Biochemist: The target is peroxiredoxin-5 from Glossina, a peroxide-reducing enzyme, and the binder is a 63-residue minibinder.

Target sequence: MAKVGDRLPSMALFEDSLQNEINIRELTSNKKTIIFGVHGAFTPDCSKIHLPGFVVSANYLKSILNVHEIICISVNDPFVMSVWGEEHGAGGRIRMLADPSGDFVQVLDLAMNLPALGGLRSKRFSMIVGDTKVLKLNVEPDGTELGCSLAQNIVKSGIN

Starting binder: GKPKLMSVEEQKAFFEKYPEFKEVMKLNPDFYRQLLEDYKEYSPDVTDEEYEELKALLDEIVQ

A model of the two together, with the target as the first chain:
Amino acid sequence: MAKVGDRLPSMALFEDSLQNEINIRELTSNKKTIIFGVHGAFTPDCSKIHLPGFVVSANYLKSILNVHEIICISVNDPFVMSVWGEEHGAGGRIRMLADPSGDFVQVLDLAMNLPALGGLRSKRFSMIVGDTKVLKLNVEPDGTELGCSLAQNIVKSGIN
Amino acid sequence: GKPKLMSVEEQKAFFEKYPEFKEVMKLNPDFYRQLLEDYKEYSPDVTDEEYEELKALLDEIVQ
Repeated sequence: MAKVGDRLPSMALFEDSLQNEINIRELTSNKKTIIFGVHGAFTPDCSKIHLPGFVVSANYLKSILNVHEIICISVNDPFVMSVWGEEHGAGGRIRMLADPSGDFVQVLDLAMNLPALGGLRSKRFSMIVGDTKVLKLNVEPDGTELGCSLAQNIVKSGIN
Repeated sequence: GKPKLMSVEEQKAFFEKYPEFKEVMKLNPDFYRQLLEDYKEYSPDVTDEEYEELKALLDEIVQ
């Protein structure tokens, strides 16, 4: 189980294309980063509540918490993630990173099986990362609730 | 550097393009009111004029 104090693994995620690999440990080095995980692009609650909450809050959160990046992670391909981000105004606010194999969320023990969505998916979570280390972590108790992982709870976690 | 908040005009255009964000803000207006207060308190670049414009926009959306 991912926990406060753990370093993020040195693993590739994908942004916009198969050729744009992003090493998550490198991306989060010497930065303060918010990362949140969703069940899947285009799913109803992720599209209506989870992602939009972070999108509308993004620039406030970056300013208040001195955050360099806000990252959405989903077990999807990067083409799906890119189009989903465009549909919801993520450009310039949220980076849409794909974990197509599910290996990143699985290594962190943030994966769950959602057969109706095709199998392995991310639990809903949010975290604050400082220089590759997890500083705060909110995982939904059943992995699917719309509660502690939402944008409104990251402000409480980050200020303290 | 630090990202800047969009101008009030840009935010109005954003909410016209993505009206679902108004609905998100209406679901939890106290959070967004507090977020704006925190922005004013913790953000060194916020002017009183910018704050008042943002507050007026937020009040219009969430009433």

Where do they meet?

Structural biologist: On a mostly helical target surface, where I49, P52, V55, V56, Y60 and I64 offer nonpolar contact alongside polar S57, S63, H88, R93 and Q152. All the structures and binding effects here are computed predictions, not experimental findings. Each candidate is compared with the template, meaning the best design so far.

Biochemist: Would the F31V candidate outcompete the starting template for the target?

Structural biologist: No, it is predicted to lose badly. F31, in binder helix 3, rests against target A151, Q152 and V155. With valine, the binder cannot be placed reliably. Presumably the short side chain fails to reach the patch that the ring covers.

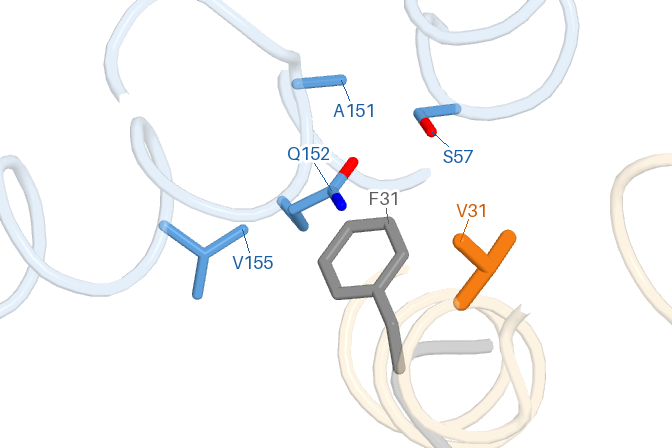
F31V laid onto the template's pose near target A151, Q152 and V155, with the old side chain gray, the new one orange and target residues blue. Each close-up shows one of several predicted models, with close polar atoms joined by dashes; the text follows the consensus of the predictions, so the two can differ.

Biochemist: Does Y32V improve binding, or is it a liability?

Structural biologist: It's a severe predicted liability. Y32, also in binder helix 3, lies against target V56, and the valine candidate has no dependable bound arrangement. Being hydrophobic is apparently not enough here.

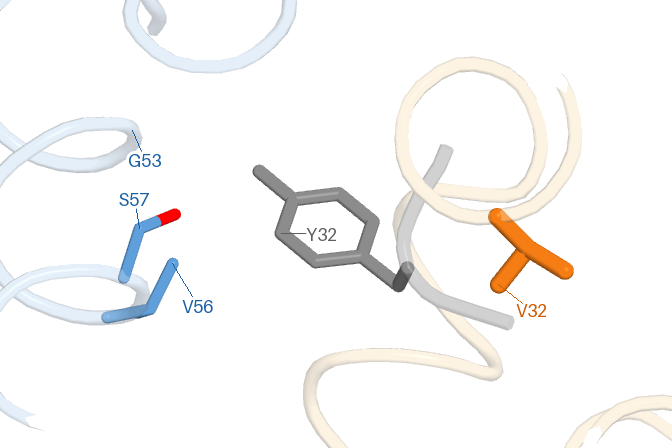
Y32V beside target G53, V56 and S57.

Biochemist: Does the Y32I candidate hold on to the target more tightly?

Structural biologist: Seemingly not; its modelled grip loosens sharply. Again no trustworthy placement emerges to show what becomes of the contact with target V56. Isoleucine and valine both branch next to the backbone, which may fit this helical position poorly.

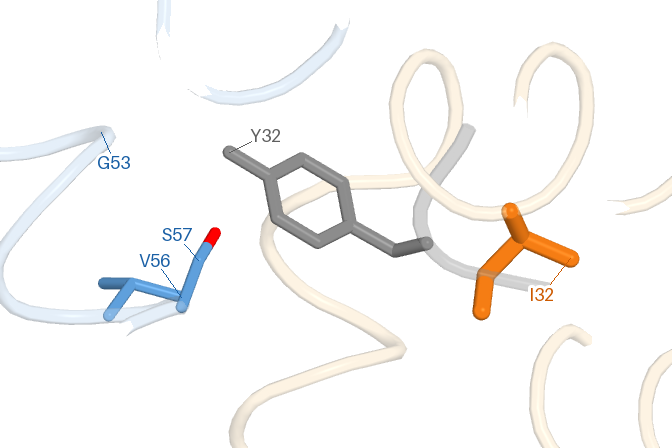
Y32I beside target G53, V56 and S57.

Biochemist: In the computational model, does N28F tighten or loosen the complex?

Structural biologist: It tightens the modelled complex, so this candidate becomes the template. In this binder loop, asparagine only grazes target Q152, whereas phenylalanine settles against L150 and Q152. Binder E20 also gains contact with target P52 and a hydrogen bond to H88, and binder L27 reaches target I49, although binder F21 leaves H88. The ring probably helps by burying more surface and adjusting how helix 2 sits.

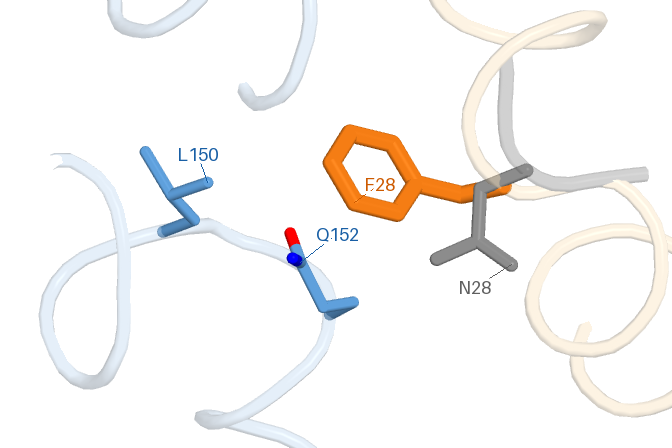
N28F with target L150 and Q152.

Biochemist: Does E20S make this binder stickier?

Structural biologist: No, it is predicted to be far less sticky. E20, in binder helix 2, touches target P52 and hydrogen-bonds to H88, while serine only brushes H88. The shorter side chain seems unable to span the gap in this template, and a new contact between binder M6 and target R93 does not compensate.

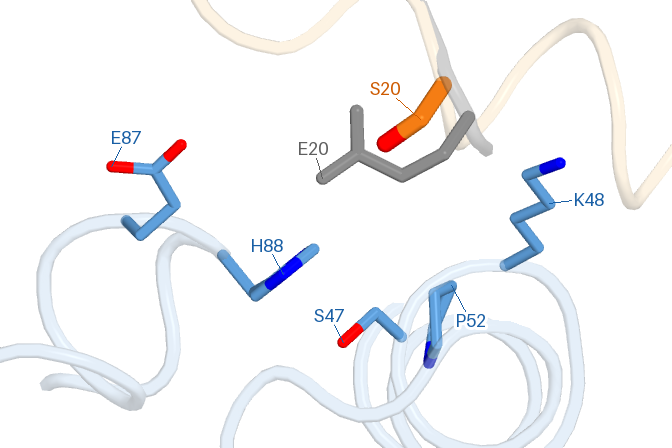
E20S near target P52, E87 and H88.

Biochemist: Would the L27F candidate outcompete the template?

Structural biologist: No, it is expected to lose by a wide margin. L27, in binder helix 2, nestles against target I49, and with phenylalanine the binder's position becomes uncertain. A rigid ring may be too bulky there, though no reliable contacts are available to confirm that.

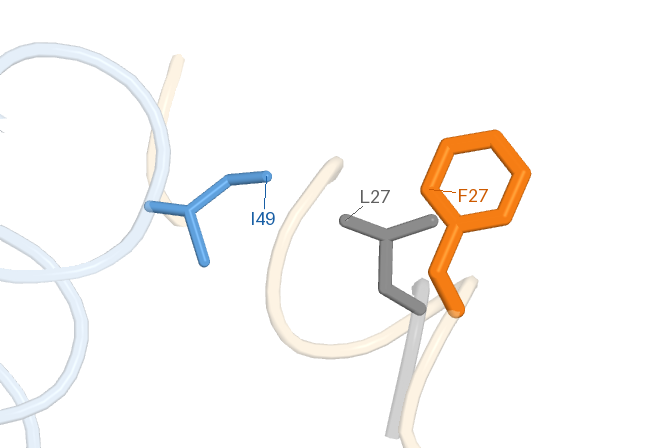
L27F laid onto the template's pose beside target I49.

Biochemist: Is Y32M an improvement or a liability?

Structural biologist: Neither; it's predicted to be neutral, so tyrosine stays. In this template, binder Y32 touches target V56 and hydrogen-bonds to S57 and the G53 backbone. Methionine keeps only the V56 contact, while binder M6, V24 and F31 pick up target R93, G53 and S57, respectively. Those hydrogen bonds look replaceable, and a long, flexible side chain may fit where valine and isoleucine do not, although those candidates lack N28F.

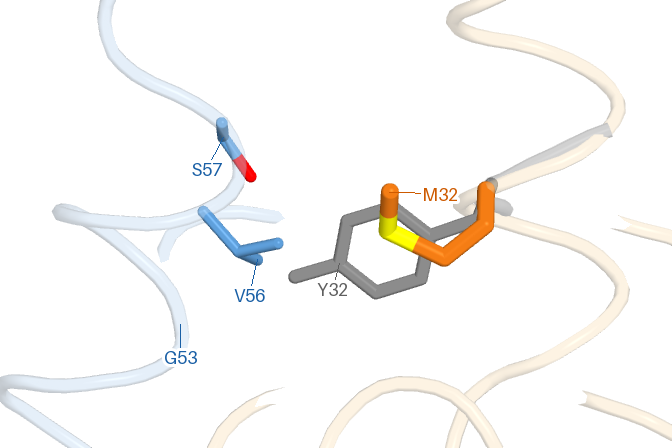
Y32M with target G53, V56 and S57.

Biochemist: Does the M6I candidate hold on more tightly?

Structural biologist: Seemingly not; its computed grip stays similar, and the template stands. Methionine and isoleucine both merely skim target R93 from a binder loop, so there is probably little to gain or lose.

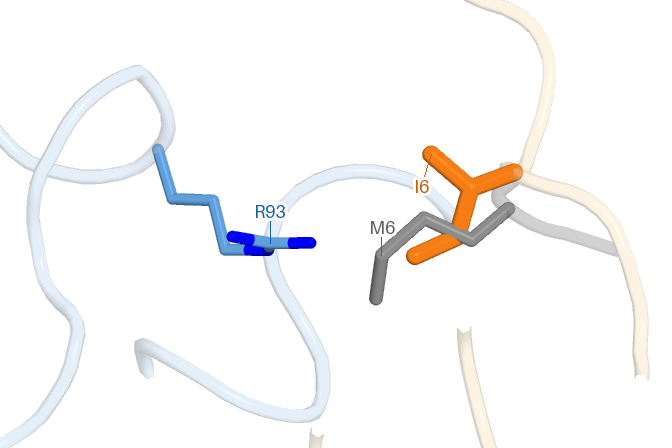
M6I next to target R93.

Biochemist: Does V24M tighten or loosen the modelled complex?

Structural biologist: It loosens it in the prediction. V24, in binder helix 2, meets target I49 and P52, and methionine extends that to G53 and V56. However, binder Y32 loses its hydrogen bond to the target G53 backbone, and binder L5 and F31 lose target Y60 and V155, respectively. The larger side chain may gain its own contacts by displacing others.

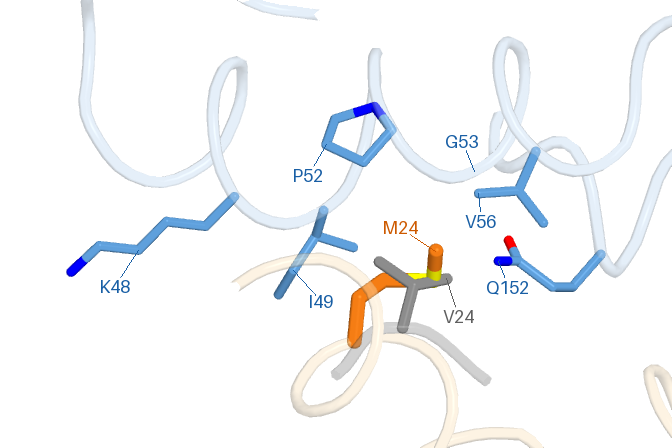
V24M among target I49, P52, G53 and V56.

Biochemist: Does Y39G make the binder stickier?

Structural biologist: No, it is predicted to be about equally sticky, and is not kept. Y39, in binder helix 3, covers target Y60, S63 and I64, whereas glycine makes no lasting contact. Binder P3, L5 and F15 also lose contacts, but binder F31 gains target S57 and Y60, and binder V24 gains target G53. That redistribution may offset the missing ring.

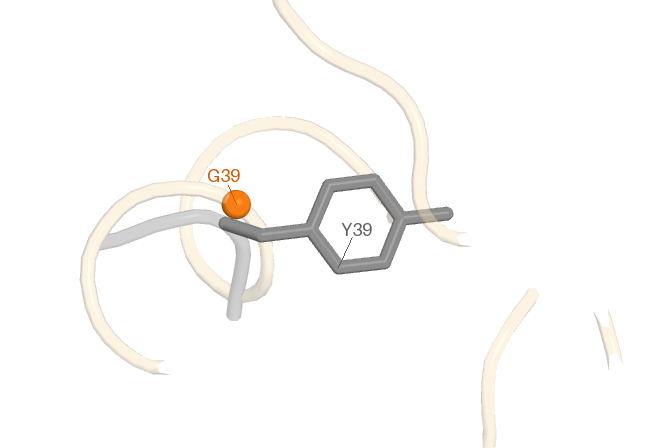
Y39G, with the template laid onto the candidate's pose.

Biochemist: Would the F21N candidate outcompete the template?

Structural biologist: Yes, the prediction is that it would, and it becomes the template. F21, in binder helix 2, lies across target P52, V55 and V56. Asparagine retains V56 and adds a hydrogen bond to the target H88 backbone. Binder V24 gains target G53, while binder E20 and F28 let go of target P52 and L150, respectively. An amide that pairs with a backbone group may suit this spot better than a broad nonpolar ring.

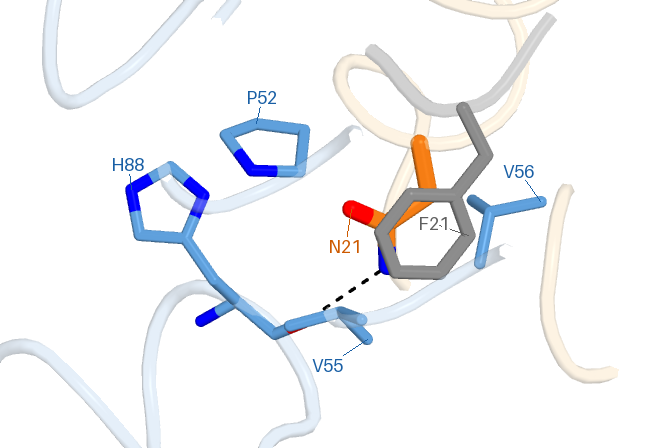
F21N with target P52, V55, V56 and H88.

Biochemist: Does L35I improve binding, or is it a liability?

Structural biologist: Neither; the computed effect is neutral, so leucine stays. From binder helix 3, both isomers touch target S57 and Y60, but isoleucine misses I64. Among other shifts, binder D38 gains a hydrogen bond to target Y60, while binder Y32 and S43 lose theirs to target S57 and S63. The changes appear to cancel.

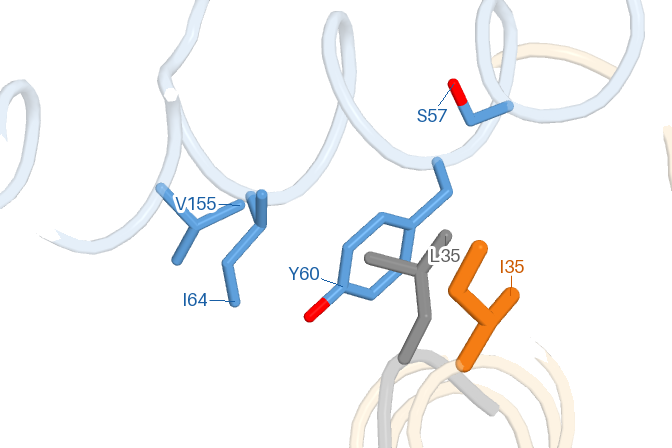
L35I near target S57, Y60, I64 and V155.

Biochemist: Does the Y39V candidate grip the target more tightly?

Structural biologist: Seemingly not; its predicted hold loosens. Valine keeps tyrosine's contacts with target Y60 and I64 but loses S63, while binder Q11 gains a hydrogen bond to Y60. Glycine gives up more without penalty, albeit in an earlier template, so the contacts alone don't explain this result.

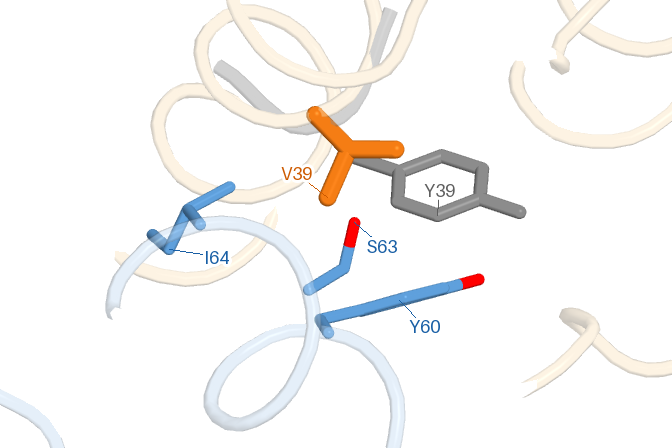
Y39V facing target Y60, S63 and I64.

Biochemist: In the model, does F28M tighten or loosen the complex?

Structural biologist: Neither; the modelled complex is about as tight, and the template is unchanged. Binder F28 now leans on target I49 and Q152, while methionine only grazes Q152. The ring's particular contacts therefore seem dispensable in this template.

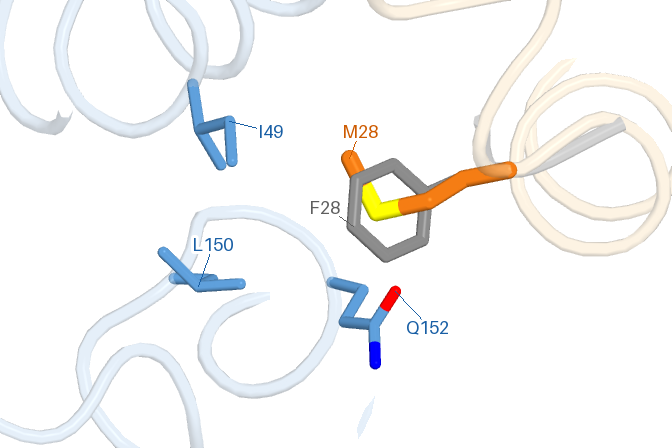
F28M near target I49, L150 and Q152.

Biochemist: Does F28Y make the binder stickier?

Structural biologist: No, it is expected to be about equally sticky, so phenylalanine stays. Tyrosine meets the same target residues, I49 and Q152, and its hydroxyl finds no hydrogen-bond partner on the target, which probably explains the tie.

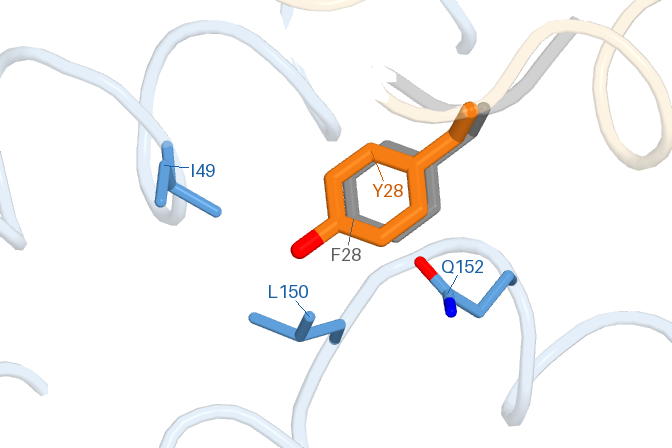
F28Y near target I49, L150 and Q152.

Biochemist: Would the S43N candidate outcompete the template?

Structural biologist: Yes, it is predicted to win, and it is carried forward. Both side chains hydrogen-bond to target S63 from the loop after binder helix 3. Binder N21 shifts from target V56 to V55, and binder L35 loses target S57. The longer amide may allow a more comfortable bonding geometry, but the contacts offer no clear explanation.

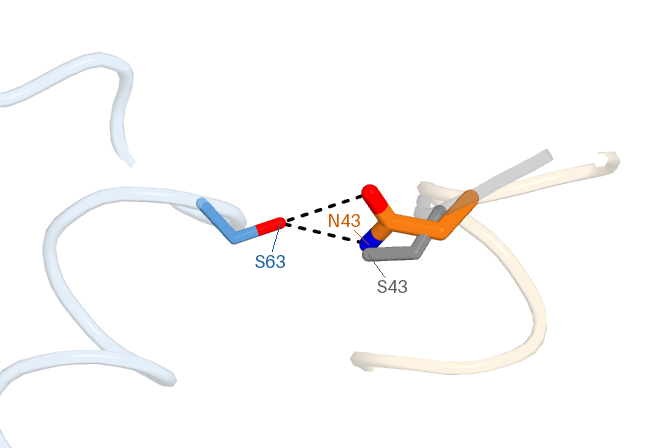
S43N beside target S63.

Biochemist: In this template, does E20S improve binding, or is it a liability?

Structural biologist: It improves predicted binding and joins the template. Here glutamate only hydrogen-bonds to target H88, whereas serine makes that bond and also touches P52. Binder F14 gains target G89, and binder N21 regains target V56, adding a hydrogen bond to its backbone. The same replacement is strongly unfavorable before F21N+S43N. Perhaps removing the bulky neighboring ring lets serine get close enough, although neither replacement is isolated as the cause.

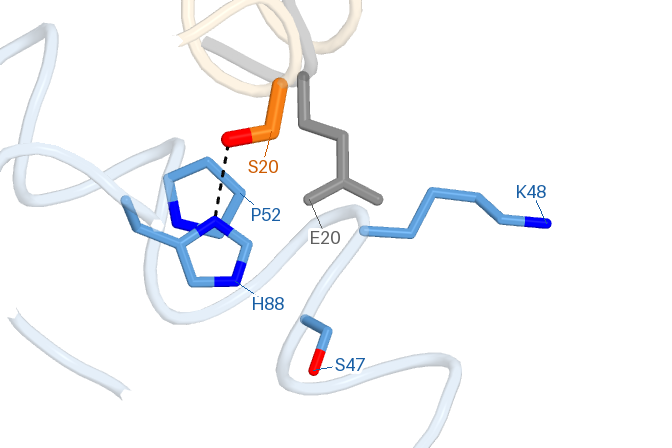
E20S near target S47, K48, P52 and H88.

Biochemist: Does the F14E candidate hold on more tightly?

Structural biologist: Seemingly not; its modelled grip weakens. F14, in binder helix 1, lies against target G89 and R93. Glutamate trades that packing for a salt bridge to R93. Binder K4 and L35 gain contacts, but binder M6, F15 and N21 lose target R93, V56 and V55, respectively. A charge pair competing with water may be worth less than the surface the ring buries.

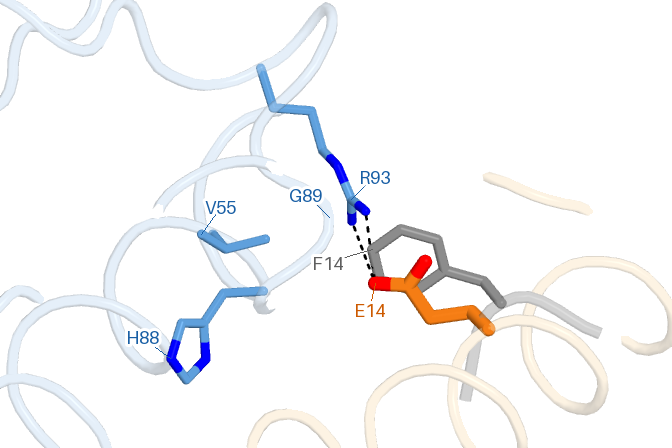
F14E with target V55, H88, G89 and R93.

Biochemist: Which design is best overall?

Structural biologist: The one carrying E20S+F21N+N28F+S43N. It is predicted to bind far better than the starting binder, with a confidently modelled interface.

Its sequence: GKPKLMSVEEQKAFFEKYPSNKEVMKLFPDFYRQLLEDYKEYNPDVTDEEYEELKALLDEIVQ

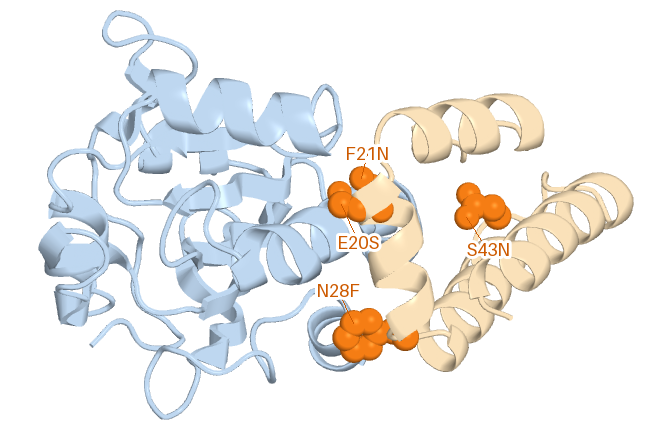
The whole final complex, with the target pale blue, the binder pale orange and the side chains of E20S+F21N+N28F+S43N as orange spheres.

Biochemist: So what does this target want from a binder?

Structural biologist: The predictions favor closely fitted nonpolar contacts supported by small polar side chains. On the nonpolar side, binder V24 and L27 meet target I49, binder F14 covers target G89 and R93, and binder F31 lies against target Q152 and V155. Binder position 28, near target Q152, favors a large side chain, with phenylalanine, tyrosine and methionine about equal. Binder position 32, over target V56, accepts tyrosine or methionine.

For hydrogen bonds, they favor asparagine at binder position 21, facing the target backbone at V56 and H88, and at position 43, facing target S63. Serine at binder position 20 suits target H88 with those asparagines present, while glutamate does much better without them.

Biochemist: And what should a binder avoid?

Structural biologist: The predictions argue against valine at binder positions 31 and 39, valine or isoleucine at 32, the added bulk of V24M or L27F, and glutamate in place of the ring at 14. They also favor judging each replacement in its surroundings, since a side chain that touches more of the target can still cost the binder contacts elsewhere.